The starting design was a 123-residue nanobody that lay across a helix and a neighbouring strand of its target, a SAM-dependent methyltransferase from Enterobacteriaceae, possibly represented here by a single domain.

Target sequence: MWCEGGEVAFIKKMIEESKGFAKQVMWFTSLVSRGENLPPLYRALTDVGAVKVVKKEMAQGQKQSRFIAWTFMNDEQRRRFVNRQR

Starting nanobody: QVQLVESGGGLVQAGGSLRLSCTASGREEVVFVMAWFRQAPGKERDRVSAIHMFYDSTWYHDSVKGRFTISRDNAKNTVYLQMNSLKPEDTAVYYCAASTRPRGPDEGPYDYWGQGTQVTVSS

Predicted structure:
């Protein structure tokens, strides 16, 4: 069963679990349906040690949602990651 | 990538006030902390104030407490520095800085910097 409180809890669990894949996955992503859900997710991202977060707003008429993406890799680490996957 | 644009500097008499603004653009990187720094000729760049963009958390250098107030407008990705009771010692280039790392306003390095805006306080 999915609800607004469930979105935050679900994405927080995803954020917490992503740390175990910090060296294998460059970017993790999730859709966030409501902007007011972002602050607790930003807290969770801080707690797990994410080093960069991006947000892409998505608008369809009057509706607004966004994707967030986060990484545990700094710029140098990301460049090396791309080179290894040639 | 984040671009920072400051405005609001100028010449003011001692005891006067100025309000600085800094707008962050580049939309995709989330900015967690914005700060104001200042640098007078021949001196090191010092942090004046900082604000967390999502929590009610601020930091002030002791030399400006009670005179300067930092605030934010998240809809515009803008921070303000209200500078009251200005003194000649406040004369400096003021720089806006931003951190895109999830952290608090009392912490370490900043990733992006503005070009600076001159504040001159005359006697």
């Amino acid at each position: 069963m999915w609800c607004e409180g469930g979105e935050v809890a679900f994405i927080k669990k995803m954020i917490e679990e992503s740390k175990g894949f910090a060296k294998q996955v460059m970017w993790f992503t999730s859709l966030v349906s409501r902007g007011e859900n972002l602050p607790p997710l930003y807290r969770a991202l801080t707690d797990v040690g994410a080093v960069k977060v991006v947000k892409k707003e998505m608008a369809q008429g009057q509706k607004q949602s966004r994707f967030i993406a986060w990484t545990f890799m700094n710029d140098e680490q990301r460049r090396r990651f791309v080179n290894r996957q040639r | 990538q984040v671009q920072l644009v400051e405005s609001g500097g100028g010449l003011v008499q001692a005891g006067g006030s100025l309000r600085l603004s800094c707008t962050a653009s580049g939309r995709e990187e989330v900015v967690f902390v914005m700060a104001w720094f200042r640098q007078a000729p021949g001196k090191e760049r010092d942090r004046v104030s900082a604000i967390h963009m999502f929590y009610d958390s601020t930091w002030y250098h002791d030399s400006v407490k009670g005179r300067f107030t930092i605030s934010r407008d998240n809809a515009k990705n803008t921070v303000y520095l209200q500078m009251n009771s200005l003194k000649p010692e406040d004369t400096a280039v003021y720089y806006c800085a931003a951190s895109t790392r999830p952290r608090g306003p009392d912490e370490g390095p900043y990733d992006y910097w503005g070009q600076g805006t001159q504040v001159t306080v005359s006697s």

Residues are numbered sequentially along each chain, not by an antibody scheme. In the binder's CDR1, Glu28 and Val30 made backbone hydrogen bonds to Lys55 and Val53 of the target strand, and Glu29 formed a salt bridge with its Lys52. Val30 and Phe32 both lay against the target's Tyr42 and Val53. From CDR2, Phe54 and Tyr55 met Tyr42 and Arg43 on the target helix, while Pro102 of CDR3 rested near the loop joining helix to strand. All structures and outcomes described here were computed, and none was confirmed by experiment.

The first round combined E29I, F32M and Y55E, replacing the binder residues that paired with the target's Lys52, covered its Tyr42 and Val53, and leaned on its Arg43. Where these mutations were made, predicted affinity fell sharply, and no reliable pose emerged. A charge pair and two aromatic rings had gone at once, so no single loss could be blamed.

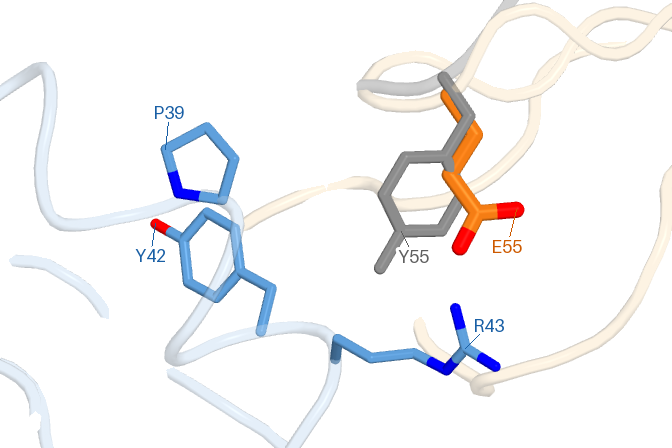
Y55E laid onto the earlier pose near target Pro39, Tyr42 and Arg43, with the old side chain gray, the new one orange and target residues blue. Only one of the repeated predictions is pictured each time, with dashes for its possible hydrogen bonds; the text counts only contacts that most of the models share.

Round two introduced E28D, F32Y and P102L. The binder's Glu28 had bonded to target Lys55 through its backbone, Phe32 had touched Tyr42 and Val53, and Pro102 had sat on Thr46, Ala50 and Val51. This variant was expected to bind much more weakly than the running best, still the starting design, and could not be placed with confidence. A hydroxyl in a nonpolar contact or the loss of proline's rigidity may have been responsible.

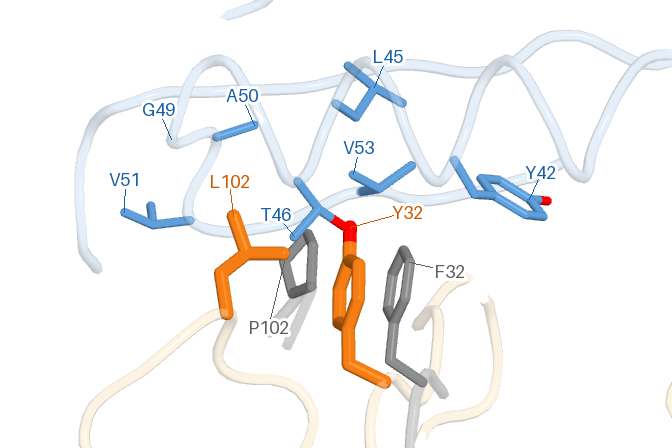
P102L and F32Y with target Tyr42, Thr46, Ala50, Val51 and Val53.

Round three made V30H, Y55F and P102N, at binder positions that had contacted the target's Tyr42, Val53 and Val54, its Arg43, and its Thr46, Ala50 and Val51, respectively. For this set, modelled binding was far lower, with no dependable pose. Histidine and asparagine brought polar groups to largely nonpolar surfaces, a plausible but unisolated cause.

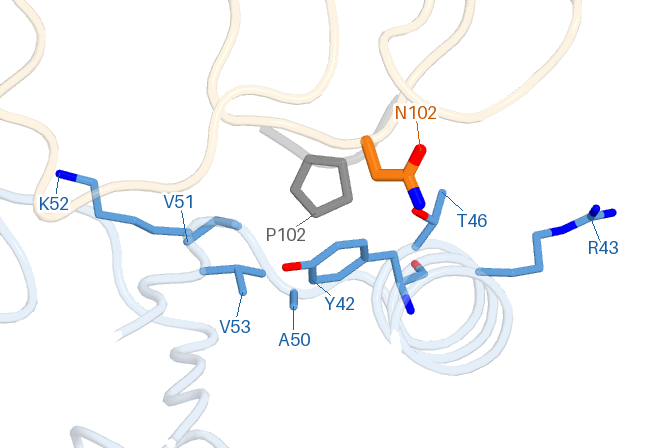
P102N laid onto the earlier pose beside target Thr46, Ala50, Val51 and Val53.

In round four, F32W and F54L altered two binder rings resting on target Tyr42, and Y112K changed a CDR3 residue with no steady contact. With these in place, computed affinity declined. Trp32 kept the target's Tyr42 and Val53, Leu54 touched Pro39 and Tyr42, and Lys112 remained uninvolved. The binder's Tyr55 also gained a hydrogen bond to the backbone of target Pro39. These contacts did not explain the decline.

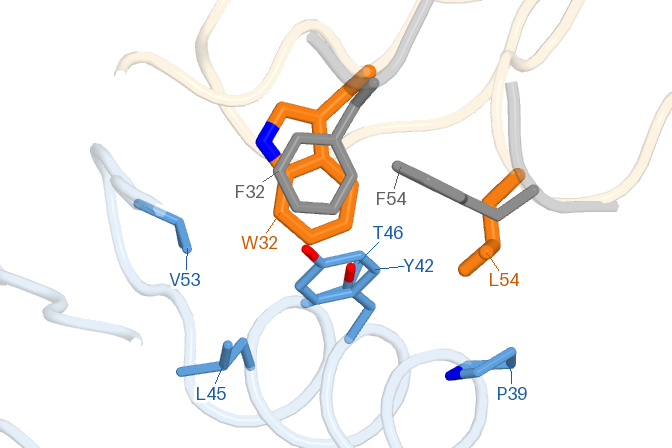
F32W and F54L with target Pro39, Tyr42 and Val53.

Round five brought V30I, Y55L and R103Q. The binder's Val30 had lain on target Tyr42, Val53 and Val54, Tyr55 had lain on Arg43, and Arg103 had only grazed Thr46. The variant was predicted to bind more strongly and became the running best, carrying all three mutations forward. Ile30 sat on the target's Tyr42 and Val53, Leu55 on Arg43 and Thr46, and Gln103 still just brushed Thr46. The binder's His52 gained a hydrogen bond to Thr46, and Pro102 reached target Val53, while the Glu28 backbone bond and the Glu29 salt bridge disappeared. A closer fit around the helix apparently outweighed those losses, although the credit could not be divided.

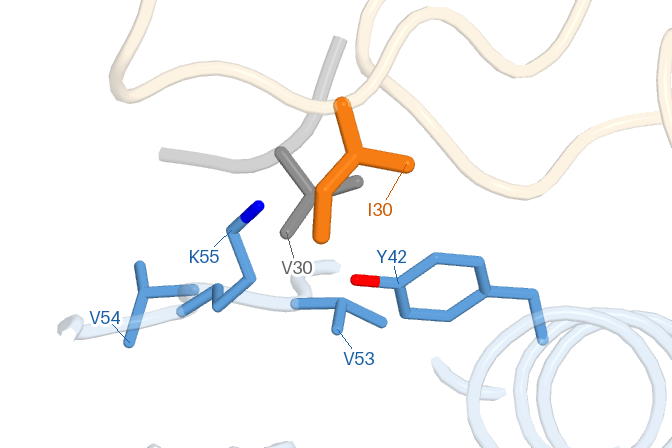
V30I with target Tyr42, Val53, Val54 and Lys55.

Round six tested E28V, F54L and L55I. By then the binder's Glu28 only skimmed target Lys55 and Lys56, whereas Phe54 covered Pro39 and Tyr42, and Leu55 covered Arg43 and Thr46. For these mutations, predicted binding was much lower, and the pose was uncertain. F54L had now appeared in two weaker variants, suggesting a preference for the ring without establishing it.

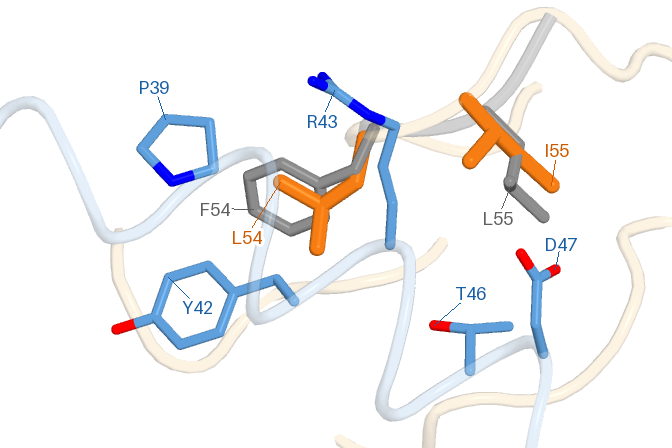
F54L and L55I laid onto the earlier pose beside target Pro39, Tyr42, Arg43 and Thr46.

Round seven made H52L alone, replacing the binder histidine that both touched and hydrogen-bonded to target Thr46. Where this mutation was made, modelled affinity dropped steeply, and no convincing complex formed. Leucine cannot hydrogen-bond to a threonine hydroxyl, so nonpolar bulk alone was probably insufficient here.

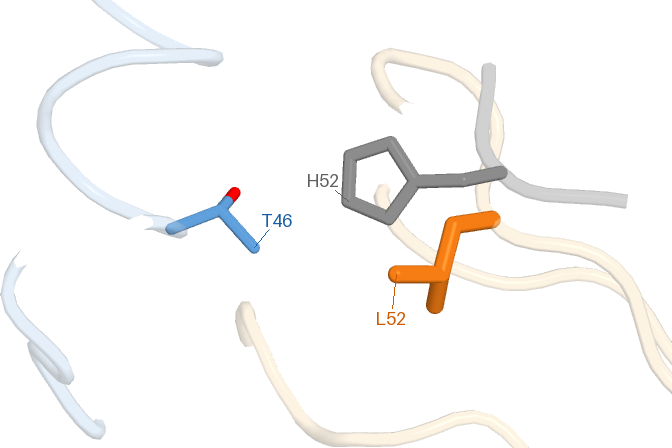
H52L with target Thr46.

In round eight, L55G removed the binder side chain lying on target Arg43 and Thr46. The L55G variant was expected to bind more strongly than the running best, and took its place. Gly55 made only a glancing contact with Arg43, so added packing did not account for the gain. Glycine may have relieved crowding against the helix or allowed CDR2 a more comfortable turn.

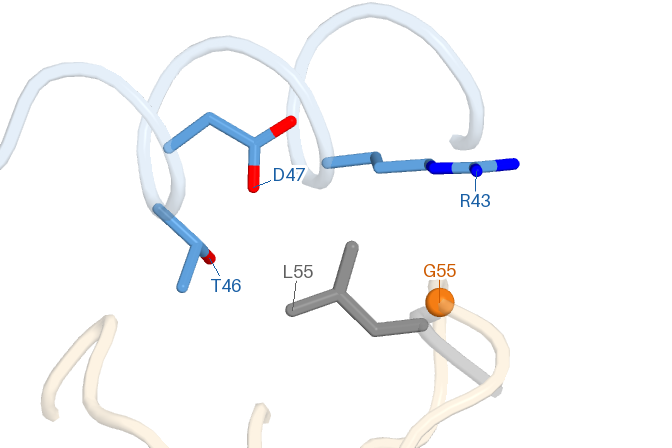
L55G with target Arg43, Thr46 and Asp47.

Round nine combined E28W, H52N and P102F. The binder's Glu28 had scarcely met target Lys55, His52 had bonded to Thr46, and Pro102 had nestled against Thr46, Ala50, Val51 and Val53. For this combination, computed binding was far lower, and no pose could be trusted. Phenylalanine may have been too large for the proline's site, but either companion mutation could have contributed.

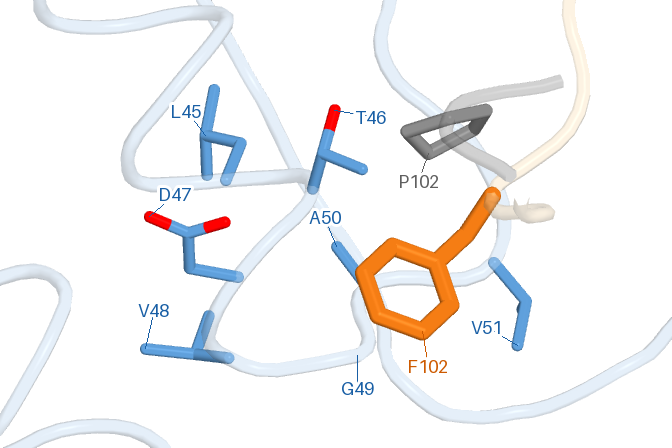
P102F laid onto the earlier pose beside target Thr46, Ala50 and Val51.

Round ten tried E28D by itself, shortening a binder residue in marginal contact with target Lys55. With this mutation, predicted affinity was essentially preserved, and the running best was kept. Asp28 had no steady contact, which suggested that the position now mattered little.

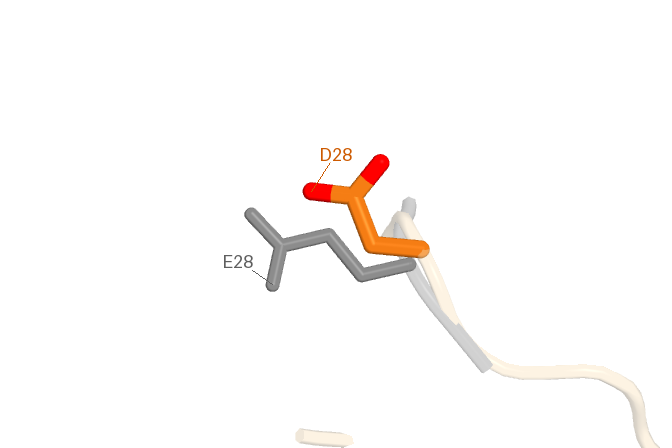
E28D, with no target residue close enough to be drawn.

Round eleven isolated H52N, at the binder's hydrogen-bonding partner for target Thr46. The variant was expected to bind more weakly than the running best. Asn52 made no lasting contact, though the binder's Met53 came to rest on target Tyr42. Since both leucine and asparagine fell short, the site seemed to need histidine's combination of reach, ring surface and polarity.

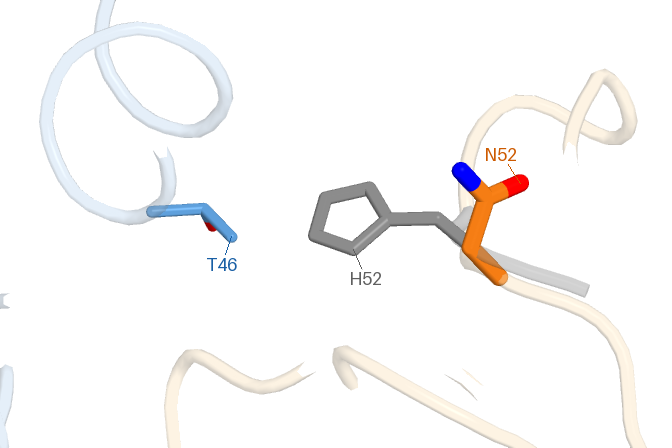
H52N with target Thr46.

Round twelve made I30K, F32T and G55A. The binder's Ile30 and Phe32 had shared target Tyr42 and Val53, with Ile30 also reaching Val54, and Gly55 had been just within reach of Arg43. For these changes, modelled binding was much lower, leaving no credible pose. Putting a charge and a small polar residue on the hydrophobic patch was the likeliest cause, though the alanine was never tested alone.

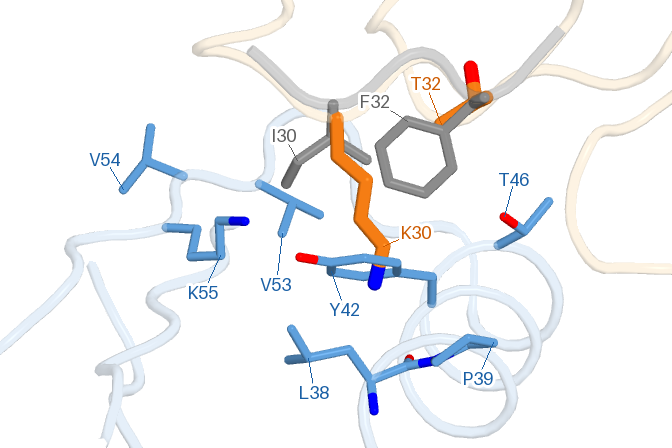
I30K and F32T laid onto the earlier pose beside target Tyr42, Val53 and Val54.

In round thirteen, I30V restored the original residue where the binder's isoleucine spanned target Tyr42, Val53 and Val54. Where this reversion was made, computed affinity fell heavily. Val30 held only Tyr42 and no longer packed against the strand. In this setting, isoleucine's extra carbon appeared necessary to bridge helix and strand, consistent with V30I having helped in round five.

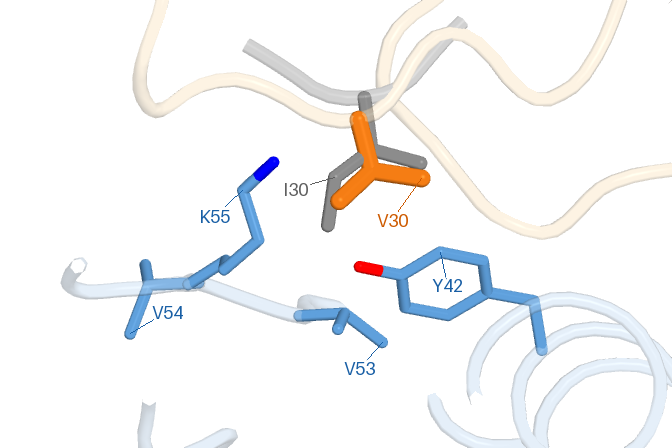
I30V with target Tyr42, Val53, Val54 and Lys55.

Round fourteen enlarged the same binder residue with I30W, again at target Tyr42, Val53 and Val54. The I30W variant was predicted to bind far more weakly than the running best and found no secure pose. The indole was probably too bulky, implying that size mattered here as well as hydrophobicity.

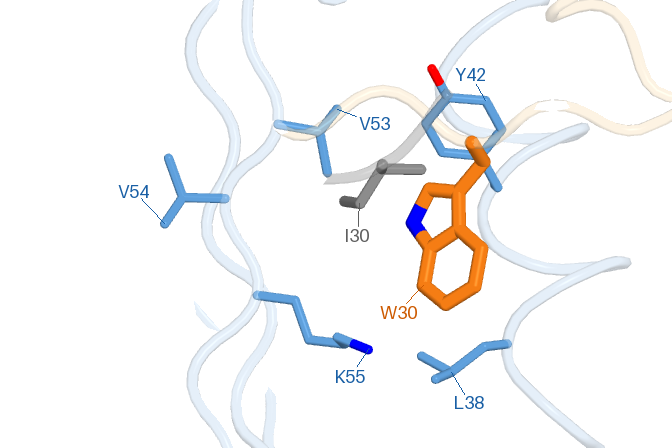
I30W with target Leu38, Tyr42, Val53 and Val54.

Round fifteen applied P102R to the binder proline seated on target Thr46, Ala50, Val51 and Val53. For P102R, predicted binding was much lower. Arg102 hydrogen-bonded to the target backbone at Thr46 and Val51 and lay along Gly49, Ala50 and Val51, and the starting design's CDR1 backbone bonds and salt bridge returned. However, the binder's Phe32 lost target Tyr42, His52 lost its bond to Thr46, and Phe54 lost Pro39. The nanobody seemed to have shifted toward the strand, where new polar contacts did not repay a loosened hold on the helix.

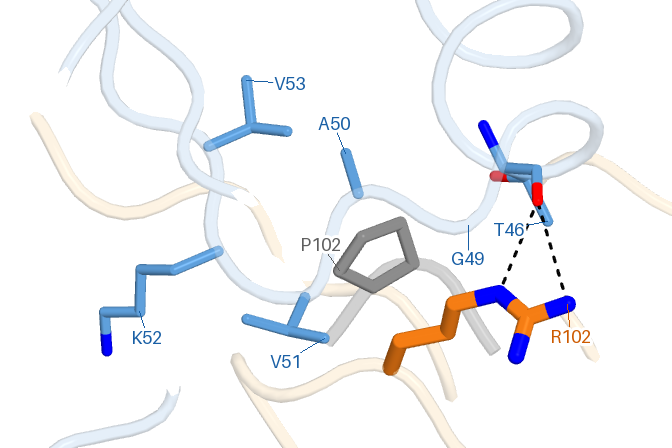
P102R with target Thr46, Gly49, Ala50, Val51 and Val53.

Round sixteen made F32W alone, enlarging the binder ring on target Tyr42 and Val53. With this mutation, modelled affinity dropped greatly. Trp32 retained both partners, but the binder's Ile30 lost target Val54, His52 lost its hydrogen bond to Thr46, and Pro102 no longer rested on that threonine. The larger ring may have propped the surfaces apart.

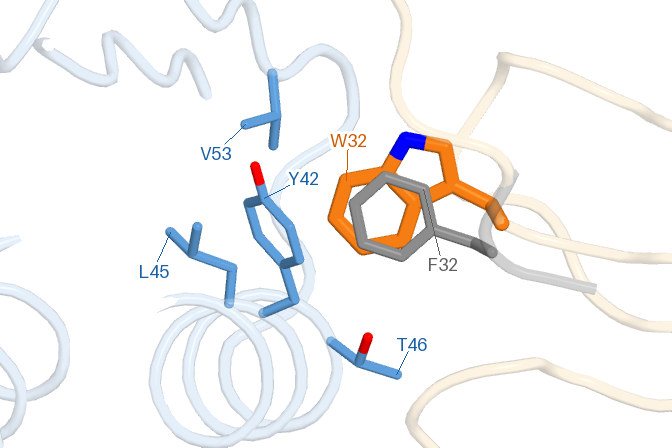
F32W with target Tyr42, Leu45, Thr46 and Val53.

The best design overall was that of round eight, which differed from the start by V30I, Y55G and R103Q. It was predicted to bind far more strongly than the starting nanobody, through a confidently modelled interface.

Final nanobody: QVQLVESGGGLVQAGGSLRLSCTASGREEIVFVMAWFRQAPGKERDRVSAIHMFGDSTWYHDSVKGRFTISRDNAKNTVYLQMNSLKPEDTAVYYCAASTRPQGPDEGPYDYWGQGTQVTVSS

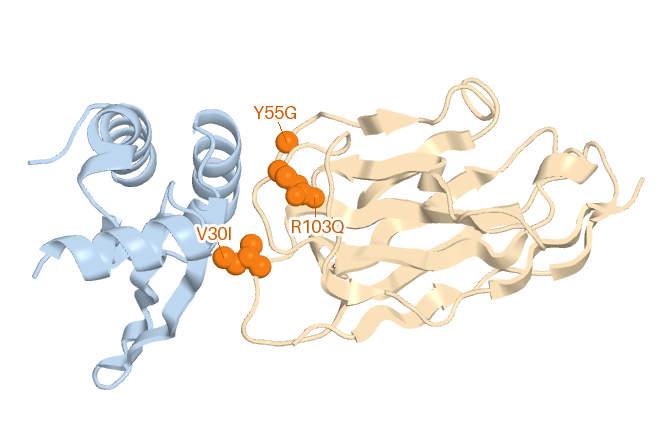
The whole final complex, with the target pale blue, the binder pale orange and side chains differing from the start as orange spheres.

Taken together, the predictions favored a closely sized, mostly hydrophobic surface spanning the target's helix and strand. On the binder, they favored isoleucine at position 30 and phenylalanine at 32 over target Tyr42 and Val53, histidine at 52 to bond with Thr46, and a compact proline at 102 against Thr46, Ala50, Val51 and Val53. Phe54 covered the target's Pro39, Tyr42 and Arg43, although it was never varied alone. Glycine was preferred to leucine at binder position 55, position 28 tolerated a shorter acid, and the contribution of Gln103 remained unresolved. The predictions disfavored tryptophan at 30 or 32, a smaller residue at 30, replacement of His52 or Pro102, and polar contacts with the strand gained at the expense of the hold on the target's Tyr42 and Thr46.